Student: A methionine sits amid the mostly helical site on this DUF86 domain-containing protein from Bacteroidales. The target sequence is: MFDKDIALDSLLNIESALNLIIERAAVANTPDDFLCSPDGMLHLDAICMNLIALGEAVKGLDKITKGELLVRYPEIYWSGVMKMRDKIAHHYFEMDAEVVYKTLKEDIPMMLPVIHRIMKDINSL

The starting minibinder, 86 residues long, is: GKKERKKRLFLLLVNMYATALDLYVAGKYEDAFAVALEAFEIVSEDIANDDGDEDTKDETMNLIIMLIYLARFLRFLTPTLEKEAQ

Predicted starting complex, target first:
Amino acid sequence: MFDKDIALDSLLNIESALNLIIERAAVANTPDDFLCSPDGMLHLDAICMNLIALGEAVKGLDKITKGELLVRYPEIYWSGVMKMRDKIAHHYFEMDAEVVYKTLKEDIPMMLPVIHRIMKDINSL
Amino acid sequence: GKKERKKRLFLLLVNMYATALDLYVAGKYEDAFAVALEAFEIVSEDIANDDGDEDTKDETMNLIIMLIYLARFLRFLTPTLEKEAQ
Repeated sequence: MFDKDIALDSLLNIESALNLIIERAAVANTPDDFLCSPDGMLHLDAICMNLIALGEAVKGLDKITKGELLVRYPEIYWSGVMKMRDKIAHHYFEMDAEVVYKTLKEDIPMMLPVIHRIMKDINSL
Repeated sequence: GKKERKKRLFLLLVNMYATALDLYVAGKYEDAFAVALEAFEIVSEDIANDDGDEDTKDETMNLIIMLIYLARFLRFLTPTLEKEAQ
């Protein structure tokens, strides 16, 4: 069994990171909105750093919860989130921003309601 | 510990980059450059002093990626600062 207060603090940090990523990603409606201007590319770089930080935070939560919490919510591919640095380095530095864009618009928004549900479930335990 | 220090350093640098981006969006290009340059110097020094410890390999890789992003940010700002200096 894990410390629920520490896990909740970690979940709150993850929630904040997700909200920031979603907010920053909203400047773009297509991958070209990131790629075709200096402003867009600087936003994408910042988002990539936030994505790496998100992956580290999820790794921390998994460690805090001894691998027992996140497995209960299999609708999110948590292992892929934890490997975010490798995903970003492989695709972004090879100038394939479409994969990062898809992550931002399809995967990240799906995480937010799951994180909220985990927070509710922890409070019931 | 060395691992926890590198993790805290990474988060500090993420926040500094965010500050630099906010300044850039506000049109404060010299201020944005100064913050990004400070972050770049901090991460460069940490990498230069790295002892190759396998236990902190992942944390060091995050800092190397940060260095790359900061270098790109500084490079993007150079033409803008040159235009304003003319």

How do they meet?

Tutor: The structures are modeled, so every effect on binding is a prediction, not a measurement. That methionine, target M49, lies against Y17 from the binder's first helix and M66 and Y69 from its third. Around it, the target offers both hydrophobic and charged side chains.

Student: What does L11M/F73M do?

Tutor: It is predicted to improve binding and becomes the best design so far. In helix 1, M11 rests against target A53, which leucine only grazes; in helix 3, M73 keeps the contact with target L42. Flexible methionines may fit more easily, but neither replacement can be credited alone.

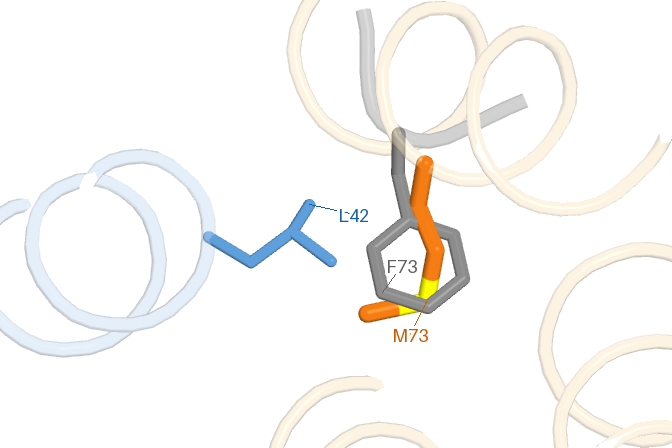
F73M beside target L42, with the old side chain gray, the new one orange and target residues blue. Here and below, any dashes link polar atoms that lie close in one sampled model; a bond that most other predictions lack is treated as absent in the text.

Student: And adding D22N/Y69F?

Tutor: It is predicted to be tolerated, with no clear change, and is not kept. Binder position 22 loses its salt bridge to target R24, while F69 keeps tyrosine's contacts and adds target F93. The effects might offset each other.

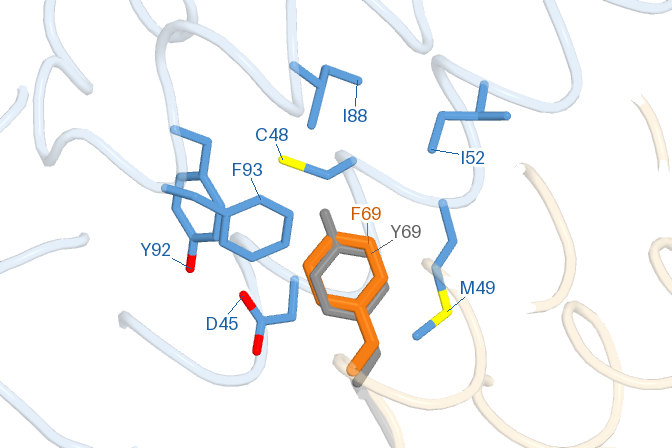
Y69F among target D45, C48, M49, Y92 and F93.

Student: What about F10T in helix 1?

Tutor: The calculation favors it, so it is carried forward. Threonine gives up the ring's contacts with target I52 and A53, but binder V14 now meets target M49, and binder N62 meets I52. The smaller residue may let its neighbors settle differently.

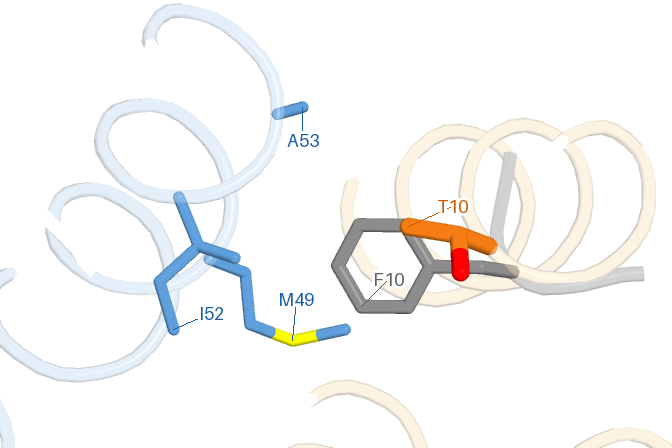
F10T near target M49, I52 and A53.

Student: How does M73W fare?

Tutor: It is predicted to bind far worse. Tryptophan still touches target L42 and adds a hydrogen bond to its backbone, yet binder V14 leaves target M49, and binder K7 approaches the like-charged target K63. The bulky ring probably shifts the binder.

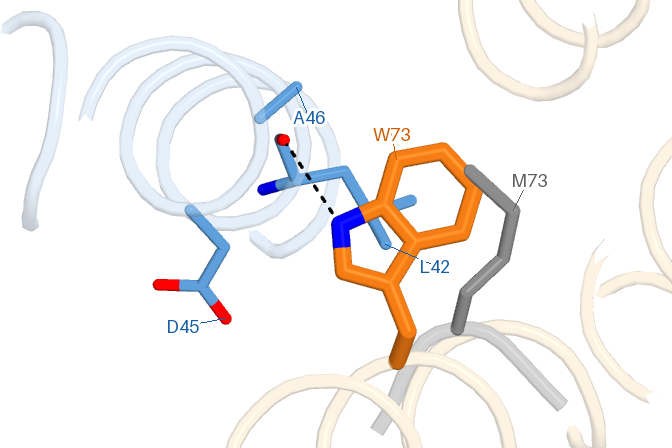
M73W beside target L42, D45 and A46.

Student: And L13V/L21S, both in helix 1?

Tutor: That brings a large predicted loss. Position 13 only brushes target M49 either way, whereas serine forfeits L21's packing against target R24, L42 and H43. Losing that nonpolar cover is the likelier cause, though it is not isolated.

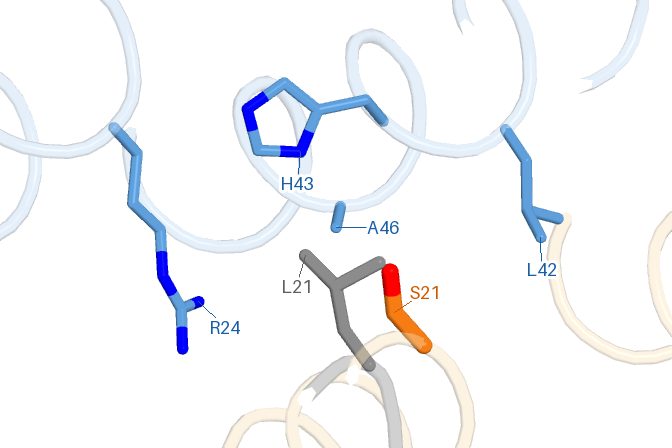
L21S with target R24, L42 and H43.

Student: What happens with M66A in helix 3?

Tutor: It is predicted to be advantageous and joins the best design so far. Alanine hardly reaches target M49, which methionine lies against, but binder M61 and I64 gain target F93, and binder I65 gains target M95. Less bulk may let helix 3 settle toward those loop residues, despite some contacts lost elsewhere.

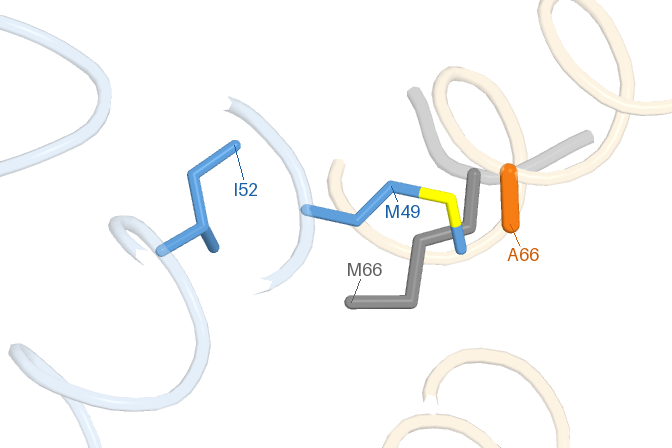
M66A near target M49 and I52.

Student: What about L13F/Y24E?

Tutor: It is strongly disfavored by the calculation. The binder cannot be placed reliably, so the new contacts are unknown. Binder Y24 ordinarily hydrogen-bonds to target D39 and covers target L42. Glutamate might repel D39, though the larger residue at 13 could also contribute.

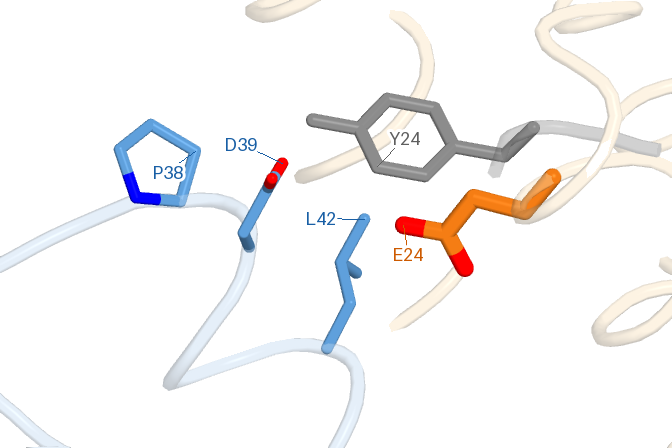
Y24E, laid onto the earlier design's pose, near target P38, D39 and L42.

Student: How does D22N/Y69F do now that F10T and M66A are present?

Tutor: Here it is predicted to impair binding severely. The salt bridge to target R24 goes again. F69 gains target Y92 and F93, but binder M61 and I64 lose F93. Those contacts arrive with M66A, which may be why the same pair costs more in this background.

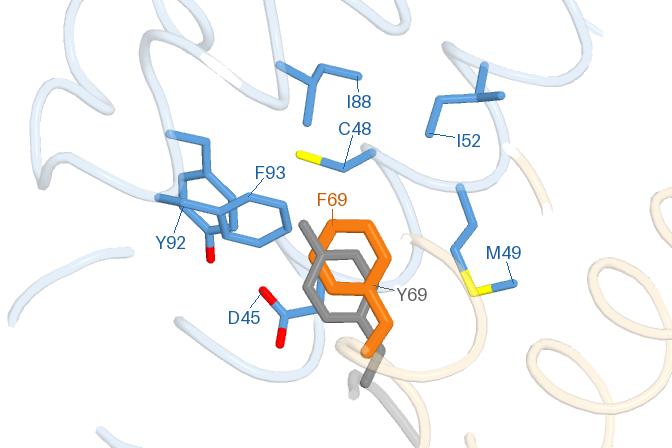
Y69F surrounded by target D45, C48, M49, Y92 and F93.

Student: And D22W alone?

Tutor: The predicted loss is large. Tryptophan finds no lasting partner, and target R24 loses both the salt bridge and its contact with binder L21. This suggests that a negative charge here helps hold the arginine.

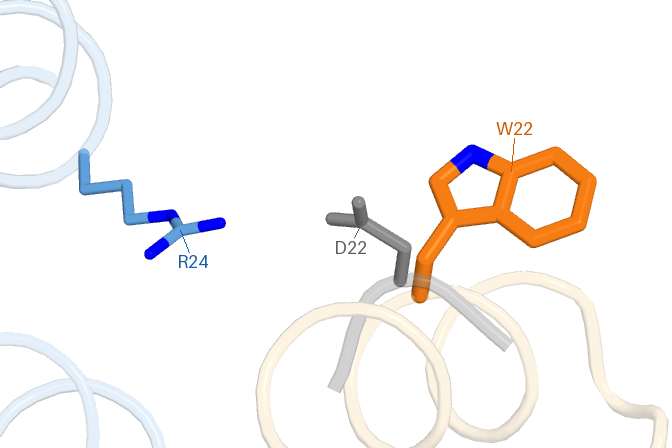
D22W beside target R24.

Student: What does I68K do in helix 3?

Tutor: It is predicted to bind worse. Lysine keeps isoleucine's contact with target F93 and hydrogen-bonds to target Y92, but binder M61 and I64 lose F93, and binder I65 loses target M95. The polar bond apparently cannot repay the lost hydrophobic packing.

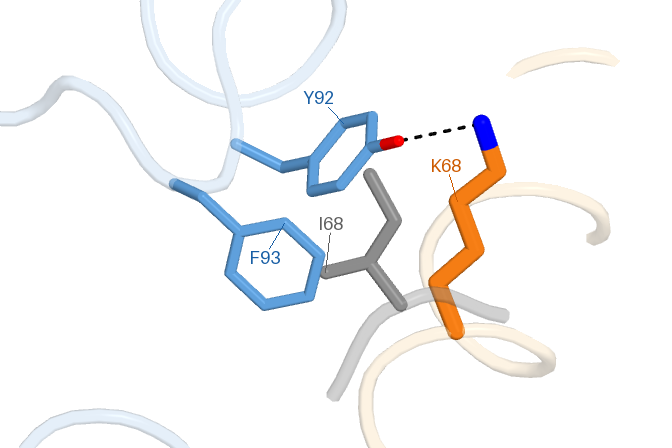
I68K with target Y92 and F93.

Student: How about Y24R?

Tutor: The calculation disfavors it. Arginine trades tyrosine's hydrogen bond to target D39 for a salt bridge and still touches target L42, while helix 3 loses contacts with target F93 and M95. Matching a charge locally may disturb the fit elsewhere.

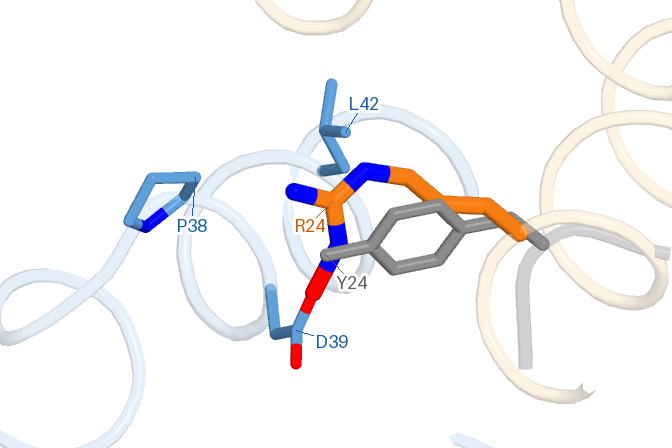
Y24R near target P38, D39 and L42.

Student: And Y69N?

Tutor: It is predicted to be very damaging. Asparagine hydrogen-bonds to target Y92 and the backbone of target D45, but lacks tyrosine's contact with target C48. A small polar group probably fills this largely nonpolar space less well than a ring.

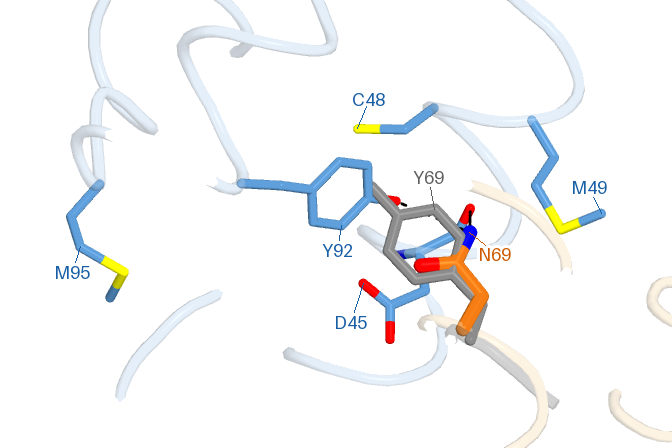
Y69N among target D45, C48, M49 and Y92.

Student: What about A18S/L21Q in helix 1?

Tutor: This variant is predicted to bind much worse. Serine hydrogen-bonds to target R24, which alanine scarcely reaches. Glutamine keeps R24 and meets target A46, but abandons leucine's contacts with target L42 and H43. That again hints at a need for leucine, without isolating it.

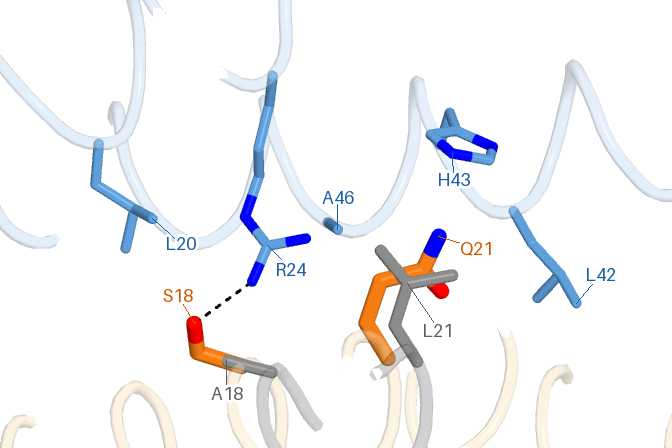
A18S/L21Q with target R24, L42, H43 and A46.

Student: And A18T?

Tutor: Predicted binding is essentially unchanged, so alanine stays. Threonine skims target L20 and N50 as well as R24, apparently too lightly to matter.

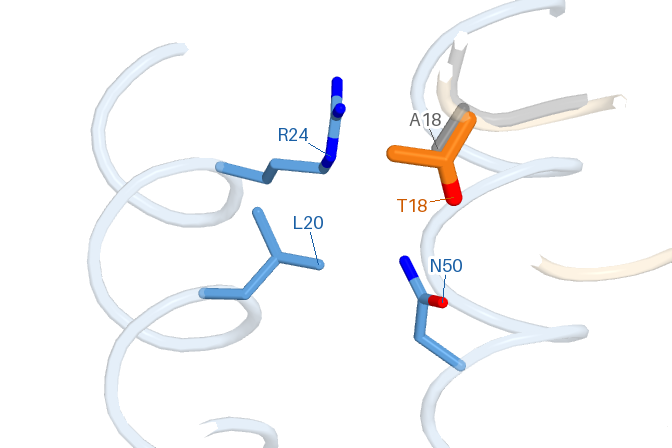
A18T near target L20, R24 and N50.

Student: How does Y24E/I68M fare?

Tutor: The calculation strongly disfavors it. No trustworthy arrangement emerges, so the fate of Y24's bond to target D39 and I68's contact with target F93 is unknown. Both variants containing Y24E behave this way, which casts suspicion on glutamate, although it never appears alone.

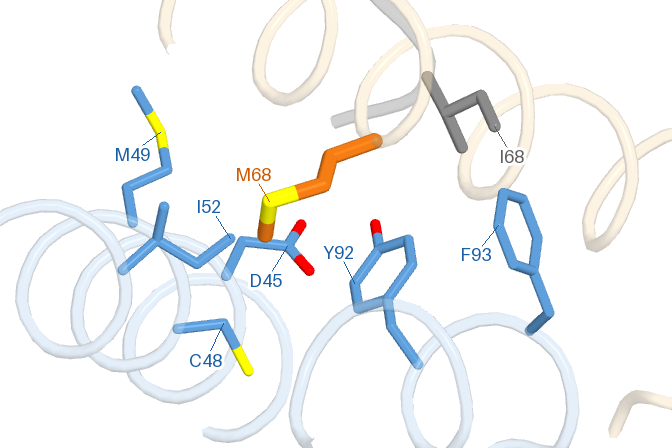
I68M with target M49, Y92 and F93.

Student: What does A18I do?

Tutor: It is predicted to impair binding greatly. Isoleucine grazes the same target residues as threonine, but binder L21 loses target R24, and binder N62 loses its hydrogen bond to target R85. A larger, wholly nonpolar group may fit poorly beside target R24 and N50.

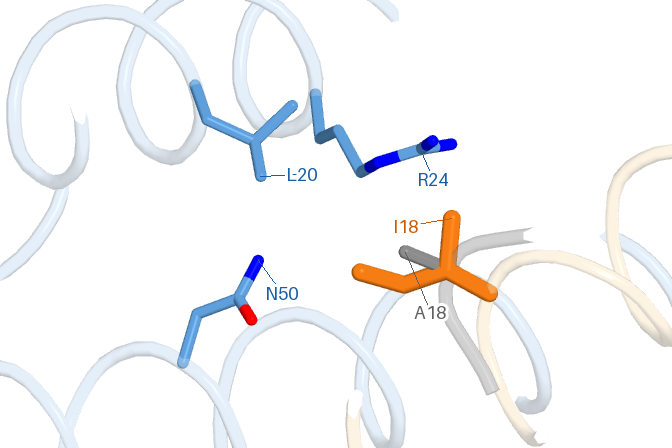
A18I beside target L20, R24 and N50.

Student: And V14M, a turn earlier on that helix?

Tutor: A large loss is predicted. Methionine retains valine's contact with target M49 and adds target A53, while binder Y17 loses target D45 and binder I65 loses target M95. Crowding is possible, but the contacts do not readily explain so large an effect.

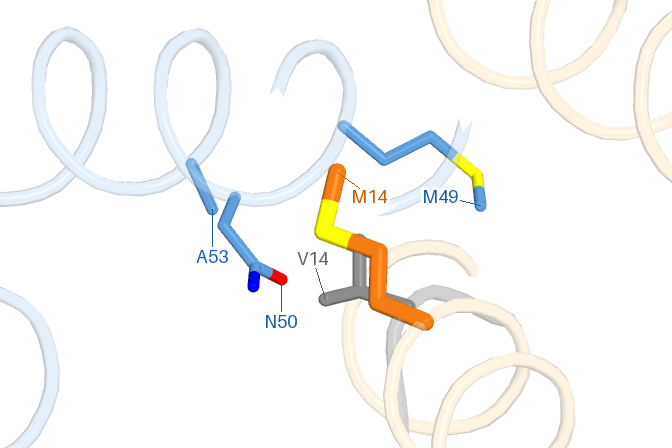
V14M near target M49, N50 and A53.

Student: What about M61E in helix 3?

Tutor: It is predicted to be damaging. Glutamate forms a salt bridge with target R85 but surrenders methionine's packing against R85 and target F93. Nonpolar contact seems more valuable here, perhaps because binder D58 already pairs with that arginine.

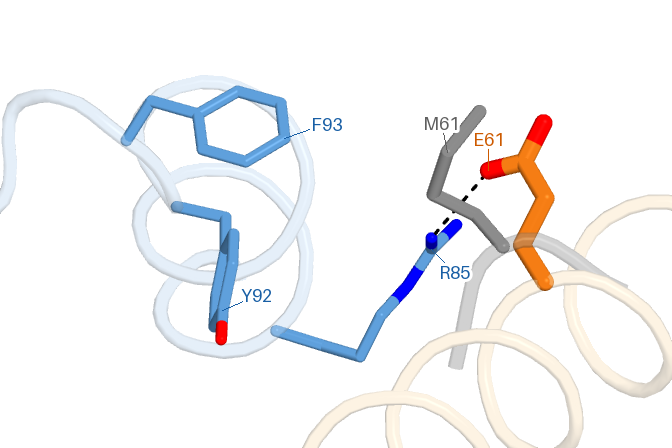
M61E with target R85, Y92 and F93.

Student: And T10F/A18D?

Tutor: That is a predicted gain, and both replacements are kept. F10 restores the contacts with target I52 and A53 that threonine lacks. Unlike alanine, D18 forms a salt bridge with target R24 and a hydrogen bond with target N50. Binder Y17 also gains a bond to the backbone of target L42. Aspartate plausibly suits this polar spot, but the two replacements cannot be separated.

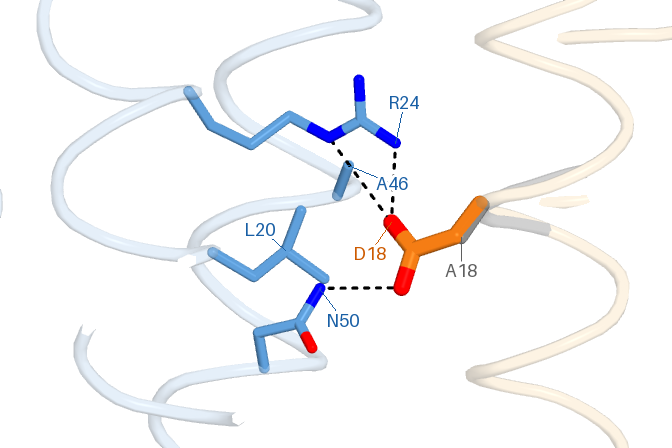
A18D among target L20, R24, A46 and N50.

Student: Which design ranks highest overall?

Tutor: The one carrying L11M/A18D/M66A/F73M, with position 10 back to phenylalanine. It is predicted to bind far better than the start, and its interface is modeled with confidence. Its sequence is: GKKERKKRLFMLLVNMYDTALDLYVAGKYEDAFAVALEAFEIVSEDIANDDGDEDTKDETMNLIIALIYLARMLRFLTPTLEKEAQ

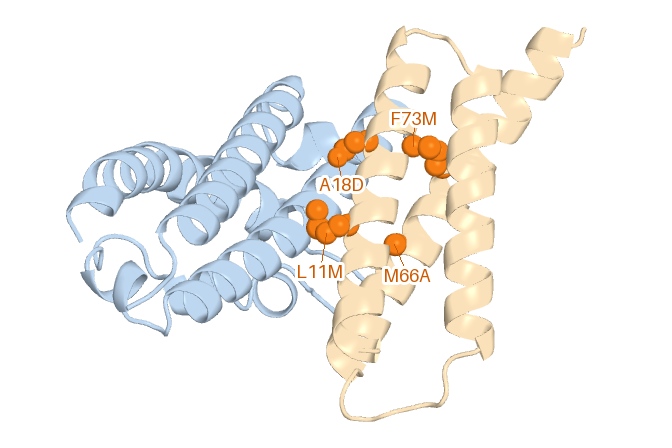
The whole final complex, with the target pale blue, the binder pale orange and side chains that differ from the start as orange spheres.

Student: What does this target want from a binder?

Tutor: The predictions favor a hydrophobic center bordered by complementary charges. Binder V14, Y17 and an aromatic Y69 surround target M49, with a small alanine at 66 nearby. Binder Y24, M73 and F76 cover target L42, and binder L21 lies against target R24 and H43. Nonpolar M61, I64, I65 and I68 on the binder gather around target F93. At the edges, binder D18 and D22 pair with target R24, binder D58 with target R85, and binder R72 with target D45. The preference at binder position 10 remains unsettled.

The calculations argue against extra bulk at binder positions 14 and 73, isoleucine at 18, removing the acid at 22, and the polar or charged replacements seen at 21, 24, 61, 68 and 69, though some of that evidence comes only from pairs. A new hydrogen bond or salt bridge tends to be disfavored when it comes at the cost of existing packing.